Shaping a helical minibinder against an Eco29kI family restriction endonuclease

How does a small protein cover an oily patch that has charges of both signs around it? That is the problem posed by this site on a bacterial Eco29kI family restriction endonuclease, where leucine, valine and aromatic side chains lie among acidic and basic ones. Burying nonpolar surface is favorable, but taking water away from a charge is costly unless the charge finds a partner.

The target sequence: MTKVYDPLDYENLARSVVTALLESASTAFPPTEKFSGSGVYALYYTGTLPFYSHISSSNLDKPIYVGKAVPTGTRKGSRRGDSESSAELYRRLHDHAKSIEQVENLDLVEFQTRYLVVMPVWITLAERFLIGHFRPVWNTVIDGFGNHPPGSGRRDMRRPRWDIVHPGRSWAMKLQAAETAKEIVRLIDTQT

The starting binder, 64 residues long: MTKKEKLLKILEEVIEEYGEERDEARYMKAHAGEDEREKYQEIGEELFEHALTLAKLYVRVKAR

Predicted starting complex, target first:
């Protein structure tokens, strides 16, 4: 049966997003110069934790995390906030840096990032394609990195796996852990 | 699952996610102070337009 090329099939759409991201220059994490835009990003780990040895690389070819930053809405009549209201990627990356700074076994110098400004309608789809392609360990095995603190009524929330392996975020340390760090780290070895 | 089915599933999930976020924006608008109501209105309108755009793509993918 002859294969029919369809530019809109899953693999071609995913390849388009992956290619666009990888052609973006990597930068220090978090980026030091503010920039505008919403879209998707990848974090790359270059440190020495043994359970990340399969993904730690100076080639920056296997992200540890993929995420998105969506627009926060328009401010009609606001001239002062145009650049700030559209700096969602920059702000999201800095929020992640604050999370990493709080934990004992990670250091910001061990990370780099790539990001891609994306038209808003495509951001979530682009993120899904990147996660499906790269299967980053912080998205698939050790989840919870991108979580925000729960509201006061979420007492039954369990501590995210990320915060069990990387303890330090004060809001997460108040939550009960359902697993041990050793159990979770073993999953990295078997699922990667 | 086929390539077509995989794409359709992802589109359905993203369309649903936009719908849930739109419902949240409507809730936030109803409970926001006056200075934030317009922001949540615009967020909800954009999410609806995104969902509509993806729904049109879904129909095109399904029909092929």
């Amino acid at each position: 049966m002859t294969k029919v090329y369809d530019p809109l099939d899953y693999e071609n759409l995913a390849r388009s997003v992956v290619t666009a991201l990888l052609e973006s220059a990597s930068t220090a994490f978090p980026p030091t110069e503010k920039f505008s835009g919403s879209g998707v990003y990848a974090l790359y780990y270059t440190g020495t934790l043994p359970f990340y040895s399969h993904i730690s690389s100076s080639n920056l070819d296997k992200p540890i995390y993929v995420g998105k930053a969506v627009p926060t809405g328009t401010r009609k009549g606001s001239r002062r906030g145009d650049s700030e209201s559209s700096a969602e990627l920059y702000r999201r990356l800095h929020d992640h840096a604050k999370s990493i700074e709080q934990v004992e076994n990670l250091d910001l110098v061990e990370f780099q990032t790539r990001y891609l400004v994306v038209m808003p309608v495509w951001i979530t789809l682009a993120e899904r394609f990147l996660i499906g392609h790269f299967r980053p360990v912080w998205n698939t095995v050790i989840d919870g990195f991108g979580n925000h603190p729960p509201g006061s009524g979420r007492r039954d929330m369990r501590r995210p796996r990320w915060d069990i392996v990387h303890p330090g975020r004060s809001w997460a340390m108040k939550l009960q852990a359902a697993e041990t760090a050793k159990e979770i780290v073993r999953l990295i070895d078997t699922q990667t | 699952m086929t390539k077509k089915e995989k794409l359709l599933k992802i589109l359905e999930e993203v369309i649903e996610e936009y719908g849930e976020e739109r419902d949240e924006a409507r809730y936030m608008k109803a409970h926001a102070g006056e200075d934030e109501r317009e922001k949540y209105q615009e967020i909800g309108e954009e999410l609806f337009e995104h969902a509509l755009t993806l729904a049109k793509l879904y129909v095109r993918v399904k029909a092929r």

Nothing here is measured: the structures and all effects on binding come from a prediction model and are, presumably, reasonable guesses. The binder meets the site with two helices. Each trial makes a mutation in the parent, the best design so far, and only a mutation that ranks better is carried forward.

What happens when we change the binder's lysine 39 to tyrosine? This lysine, in the second helix, only grazes the target's Thr72 and Thr74. The ranking hardly moves. Tyr39 rests against both threonines and hydrogen bonds to the Thr72 backbone, while the binder's Ile43 loses touch with target Gly73. A new hydrogen bond need not be a net gain.

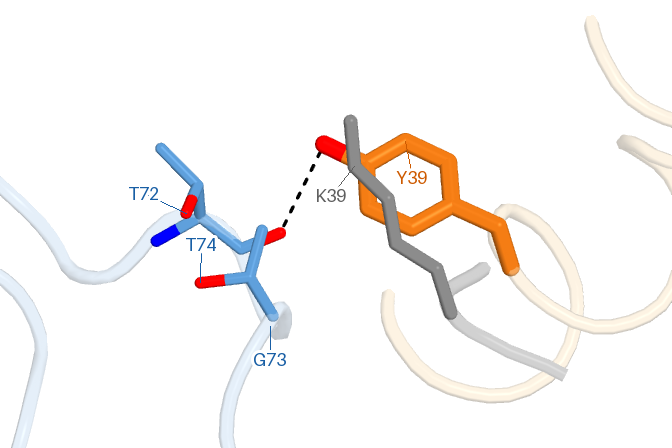
Lysine 39 to tyrosine, with the old side chain gray, the new one orange, and target Thr72, Gly73 and Thr74 blue. Dashes in these pictures mark polar contacts in a single prediction; the text goes by what most predictions agree on, which may be fewer bonds.

The binder's last residue forms a salt bridge with target Asp6. What comes of changing it, arginine 64 to glutamine? Predicted binding is weaker. The neutral glutamine only brushes Asp6, and Ile43 again leaves target Gly73. The lost charge pair is the likely cost, and a new bridge from binder Lys3 to target Asp9 does not make up for it.

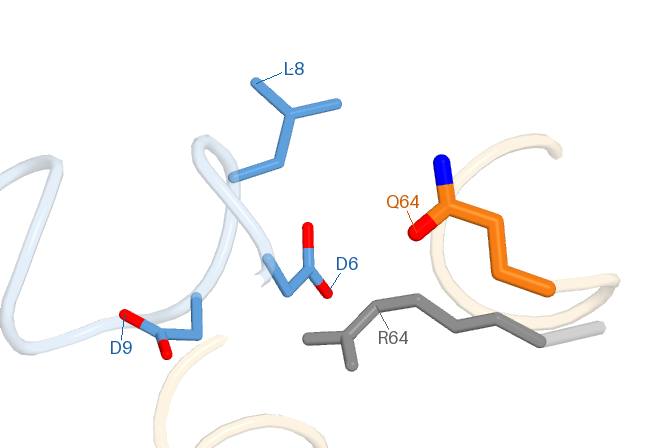
Arginine 64 to glutamine, with target Asp6, Leu8 and Asp9.

What about leucine 47 to tyrosine, at a position in the binder's second helix with no lasting target contact? This design ranks better and becomes the parent. Tyr47 just reaches target Val70, which is too little to explain the result. Perhaps the larger ring also steadies the binder's own fold.

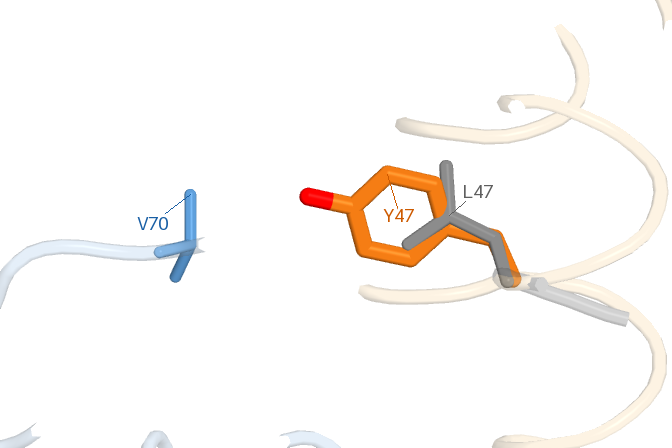
Leucine 47 to tyrosine, beside target Val70.

The binder's His50 lies against target Pro120 and Val121. How does histidine 50 to phenylalanine fare? It comes out level with the parent. Phe50 covers the same two residues, while binder Leu57 slips off target Trp122. Apparently a more hydrophobic ring adds little to the cover that histidine already gives.

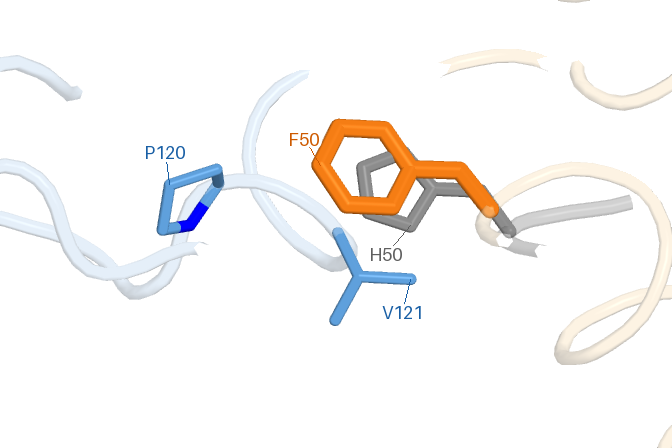
Histidine 50 to phenylalanine, with target Pro120 and Val121.

A turn earlier on that helix, Glu46 makes faint contact with target Thr74. What if its charge is removed, glutamate 46 to glutamine? Predicted affinity is about the same. Gln46 has no steady partner, and binder Ile43 parts from target Gly73, which suggests that neither contact with this loop counts for much.

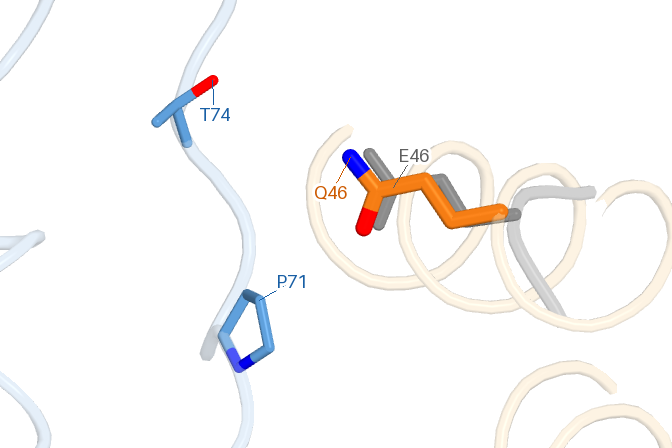
Glutamate 46 to glutamine, near target Pro71 and Thr74.

In the binder's first helix, Leu7 nestles among target Tyr10, Leu13 and Phe129. What does leucine 7 to tyrosine do? The ranking is essentially unchanged, so leucine stays. Tyr7 hydrogen bonds to the backbone of target Leu8 and trades Leu13 for Asp9. Elsewhere, binder Lys6 and Ile10 lose target Tyr10, binder Leu57 moves from Trp122 to Leu8, and binder Arg64 gains a bridge to Asp9. These gains and losses plausibly cancel.

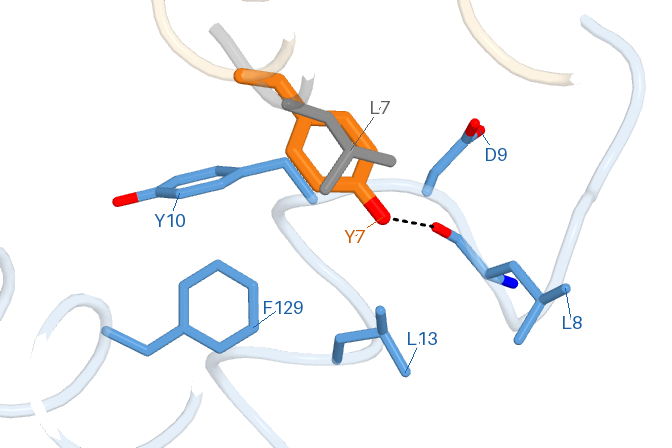
Leucine 7 to tyrosine, among target Leu8, Asp9, Tyr10, Leu13 and Phe129.

The binder's Lys3 leans on target Glu11 and forms a salt bridge with it. What follows from trimming lysine 3 to alanine? The prediction scarcely separates the two designs. Ala3 only skims target Asp9, Tyr10 and Glu11, so this bridge seems dispensable, as charge pairs exposed to water often are.

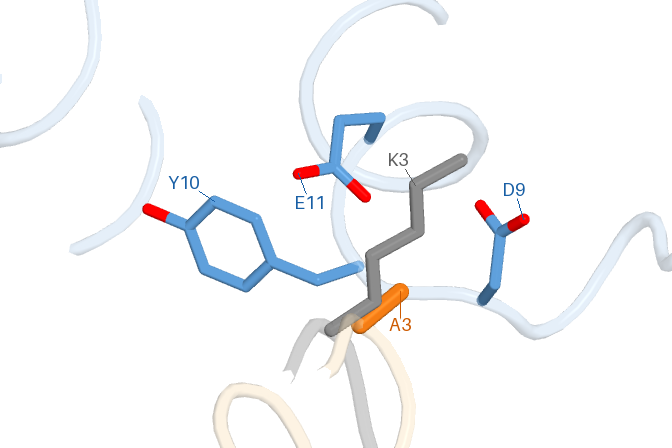
Lysine 3 to alanine, with target Asp9, Tyr10 and Glu11.

And aspartate 35 to glutamine, where the binder's second helix makes no regular contact with the target? Predicted binding stays much as it was. The glutamine finds no partner either, and is probably too far away for the lost charge to matter.

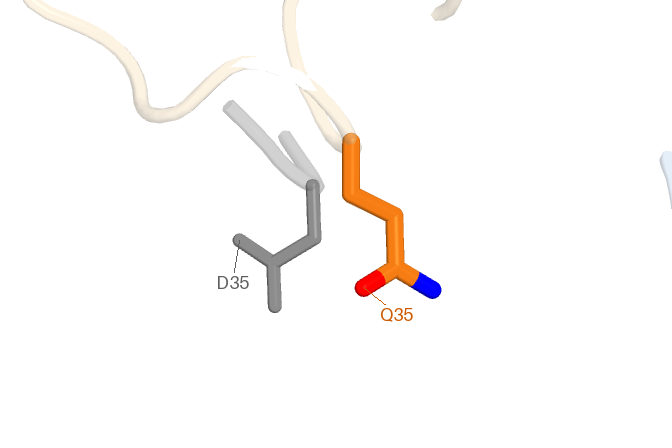
Aspartate 35 to glutamine, with no target residue close enough to draw.

Toward the other end of that helix, Arg60 also lacks a steady partner on the target. What would you expect from arginine 60 to leucine? Predicted affinity is higher, and Leu60 joins Tyr47 in the parent. The leucine settles against target Leu8, although binder Leu57 loses target Trp122. The likely benefit is that an unpaired charge gives way to a side chain that buries nonpolar surface.

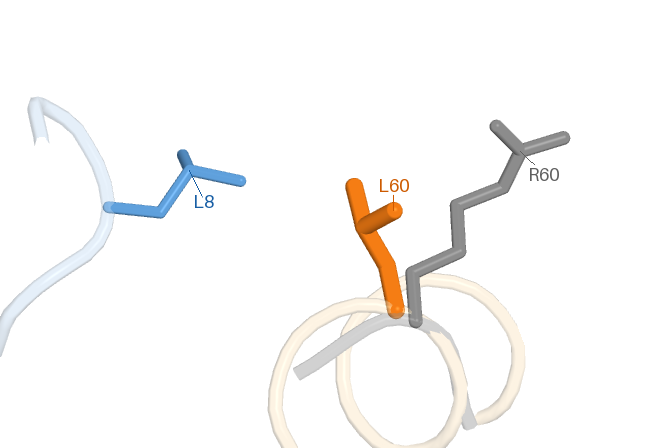
Arginine 60 to leucine, beside target Leu8.

The binder's Glu42 lightly touches target Thr74 and Arg75. Does it matter if we shorten glutamate 42 to aspartate? The design ranks alongside its parent. Asp42 keeps the negative charge and a glancing contact with Arg75. Neither acid forms a steady salt bridge, which may be why length makes so little difference.

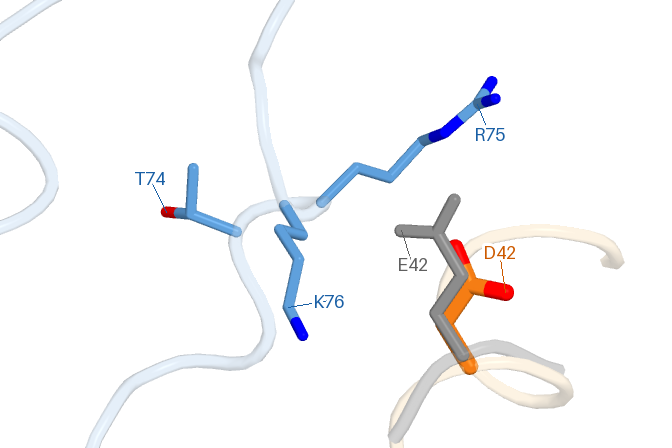
Glutamate 42 to aspartate, near target Thr74, Arg75 and Lys76.

Return to the binder's histidine over target Pro120 and Val121. How does a flexible replacement do, histidine 50 to methionine? There is no appreciable change in predicted affinity. Met50 keeps both contacts, while binder Leu54 picks up Val121 and Leu57 regains target Trp122. With three different side chains performing alike, this position appears tolerant, at least of fairly large residues.

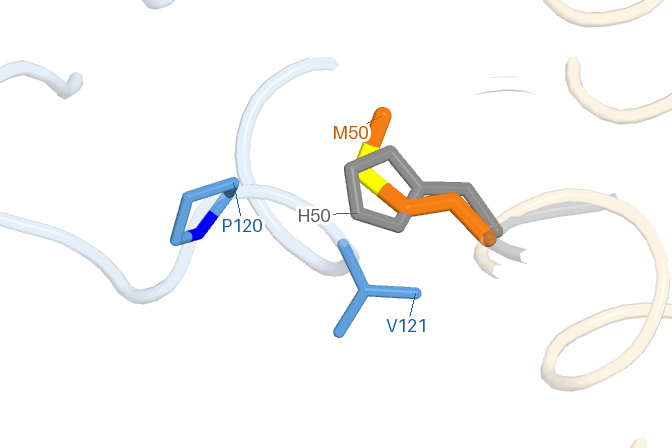
Histidine 50 to methionine, with target Pro120 and Val121.

Val14, in the binder's first helix, sits against Thr124, Leu125 and Arg128 on a target helix. What does valine 14 to methionine bring? Predicted binding is far weaker. Met14 keeps Thr124 and Leu125 but loses Arg128. Its binder neighbors suffer too: Ile10 leaves target Tyr10, Glu17 loses its bridge to target Lys68, and Tyr18 lifts off Thr124, though Leu57 recovers Trp122. The longer side chain probably does not fit where the helices meet closely, and wedges them apart.

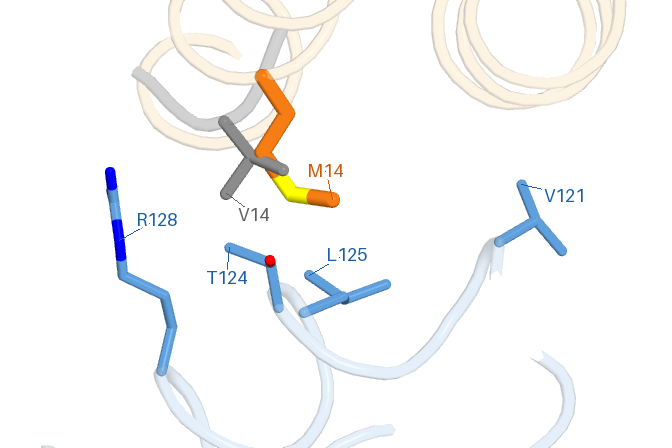
Valine 14 to methionine, with target Val121, Thr124, Leu125 and Arg128.

The binder's Ile43 rests on target Gly73. What if we move a branch point, isoleucine 43 to leucine? The two come out about even in the prediction. Leu43 lies on the same glycine, which has no side chain and presumably offers little shape to tell the isomers apart.

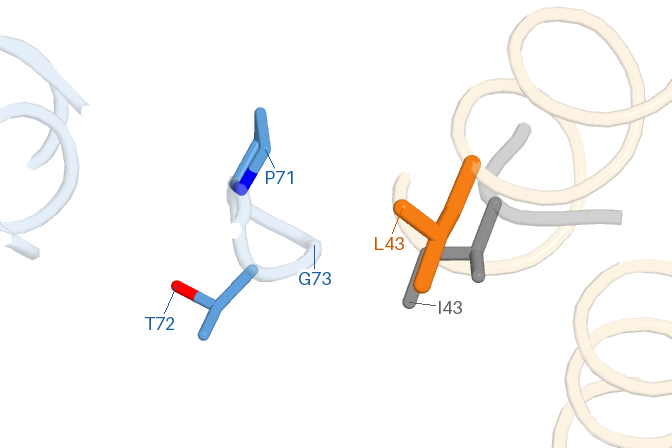
Isoleucine 43 to leucine, beside target Pro71, Thr72 and Gly73.

In the current parent, Arg64 touches target Leu8 as well as pairing with Asp6. How does arginine 64 to methionine compare? It ranks worse. Met64 keeps Leu8 but cannot form the bridge, and added contacts from binder Lys3, Leu54 and Leu57 do not compensate. Since a polar and a nonpolar replacement both fall behind, the positive charge is probably what matters.

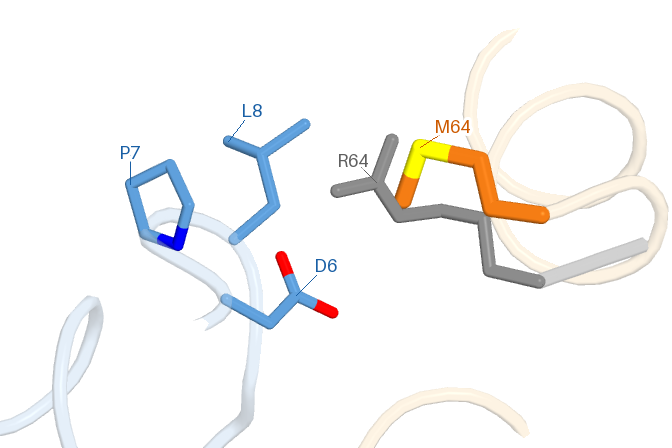
Arginine 64 to methionine, with target Asp6, Pro7 and Leu8.

The binder's Leu7 still contacts target Tyr10, Leu13 and Phe129. What does leucine 7 to tyrosine do now that the parent carries Leu60? It comes out behind in the prediction. Tyr7 again bonds to the target's Leu8 backbone and gives up Leu13, and binder Lys6 loses Tyr10. The earlier gains at binder Leu57 and Arg64 do not recur, so the losses may now go unbalanced. The same mutation can fare differently in a different parent.

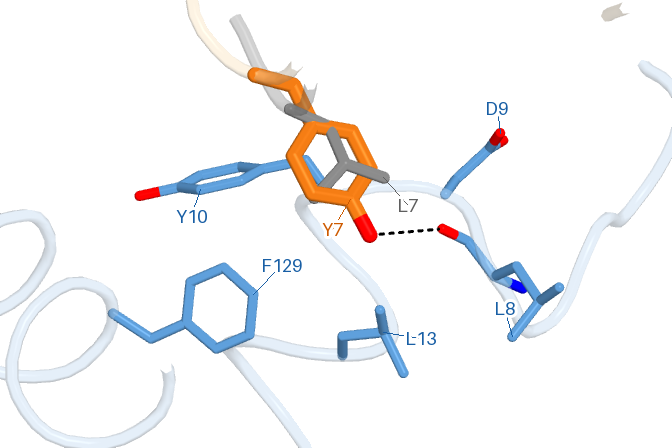
Leucine 7 to tyrosine, with target Leu8, Tyr10, Leu13 and Phe129.

The binder's Tyr18 hydrogen bonds to the backbone of target Val121 and lies against Thr124. What is the effect of tyrosine 18 to histidine? Predicted binding holds roughly steady. His18 keeps the Thr124 contact without the hydrogen bond, suggesting that a ring against the threonine is enough.

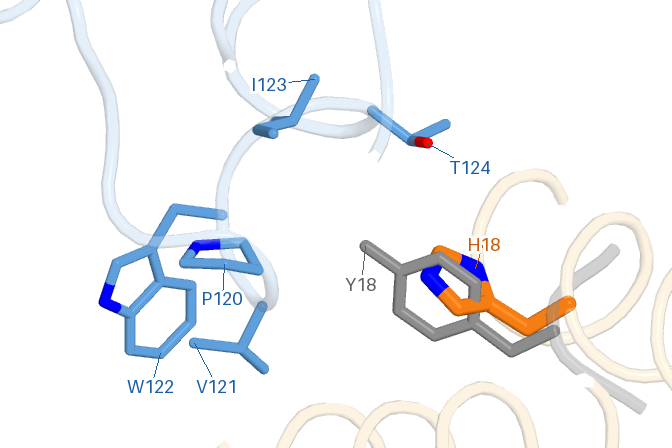
Tyrosine 18 to histidine, with target residues Pro120 through Thr124.

Suppose we enlarge the binder residue that pairs with target Glu11, lysine 3 to tryptophan. Which way does it go? Predicted affinity is lower. Trp3 gives up the bridge and lies against target Asp9, while binder Leu57 regains Trp122. Alanine loses the same bridge without penalty in an earlier parent, so the likelier trouble is a bulky, largely nonpolar ring among acidic groups.

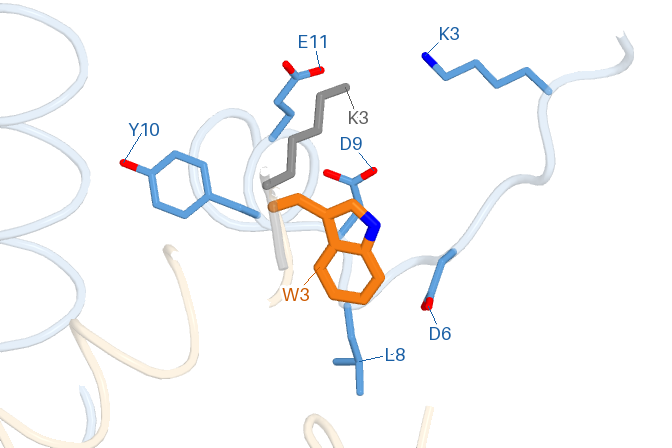
Lysine 3 to tryptophan, near target Asp6, Asp9, Tyr10 and Glu11.

One turn along, the binder's Lys6 lies against target Tyr10. What happens if its charge is reversed, lysine 6 to glutamate? The design comes out ahead in the prediction and becomes the parent. Glu6 keeps the Tyr10 contact, and binder Lys3 now rests on that ring too, losing its salt bridge to Glu11. Glutamate may ease repulsion among the binder's nearby lysines and help Lys3 settle, though the contacts alone do not establish this.

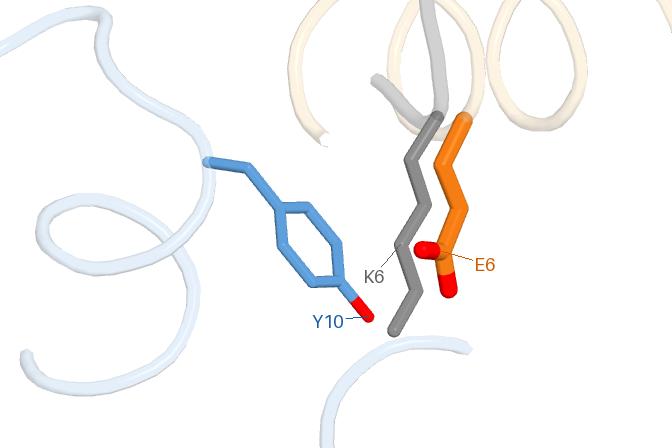
Lysine 6 to glutamate, beside target Tyr10.

That design is the best overall. It combines leucine 47 to tyrosine, arginine 60 to leucine and lysine 6 to glutamate, ranks far better than the start, and has a confidently predicted interface.

Its sequence: MTKKEELLKILEEVIEEYGEERDEARYMKAHAGEDEREKYQEIGEEYFEHALTLAKLYVLVKAR

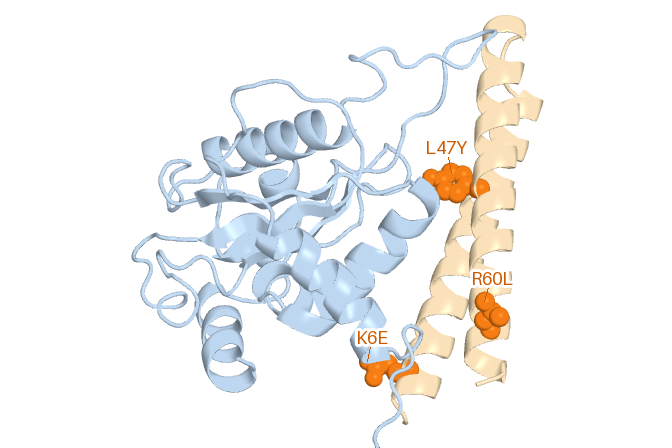
The final complex, with the target pale blue, the binder pale orange, and side chains that differ from the start as orange spheres.

So what does this target want from a binder? Along the first helix, the predictions favor a closely fitted nonpolar stripe, with Leu7, Ile10, Leu11 and a compact Val14 covering target Tyr10, Leu13, Thr124, Leu125 and Phe129. Acids border it: Glu13 and Glu17 pair with target Arg128, and Glu17 with Lys68 too, although no trial tests either. Glutamate is preferred to lysine at binder position 6, and either ring tried serves at 18.

Along the second helix, the predictions favor tyrosine at 47 and leucine at 60, the latter joining Leu57 on target Leu8, followed by a positive charge at 64 for target Asp6. Binder residues 50, 53 and 54 cover the target's Pro120 to Trp122, with some freedom at 50. The mutations facing the target loop from Thr72 to Arg75 make little difference.

The predictions disfavor a long side chain at binder position 14 above all, and also a neutral residue at 64, tryptophan at 3 and, once Leu60 is present, tyrosine at 7. Here they reward snug nonpolar contact and well-placed charge more than added hydrogen bonds.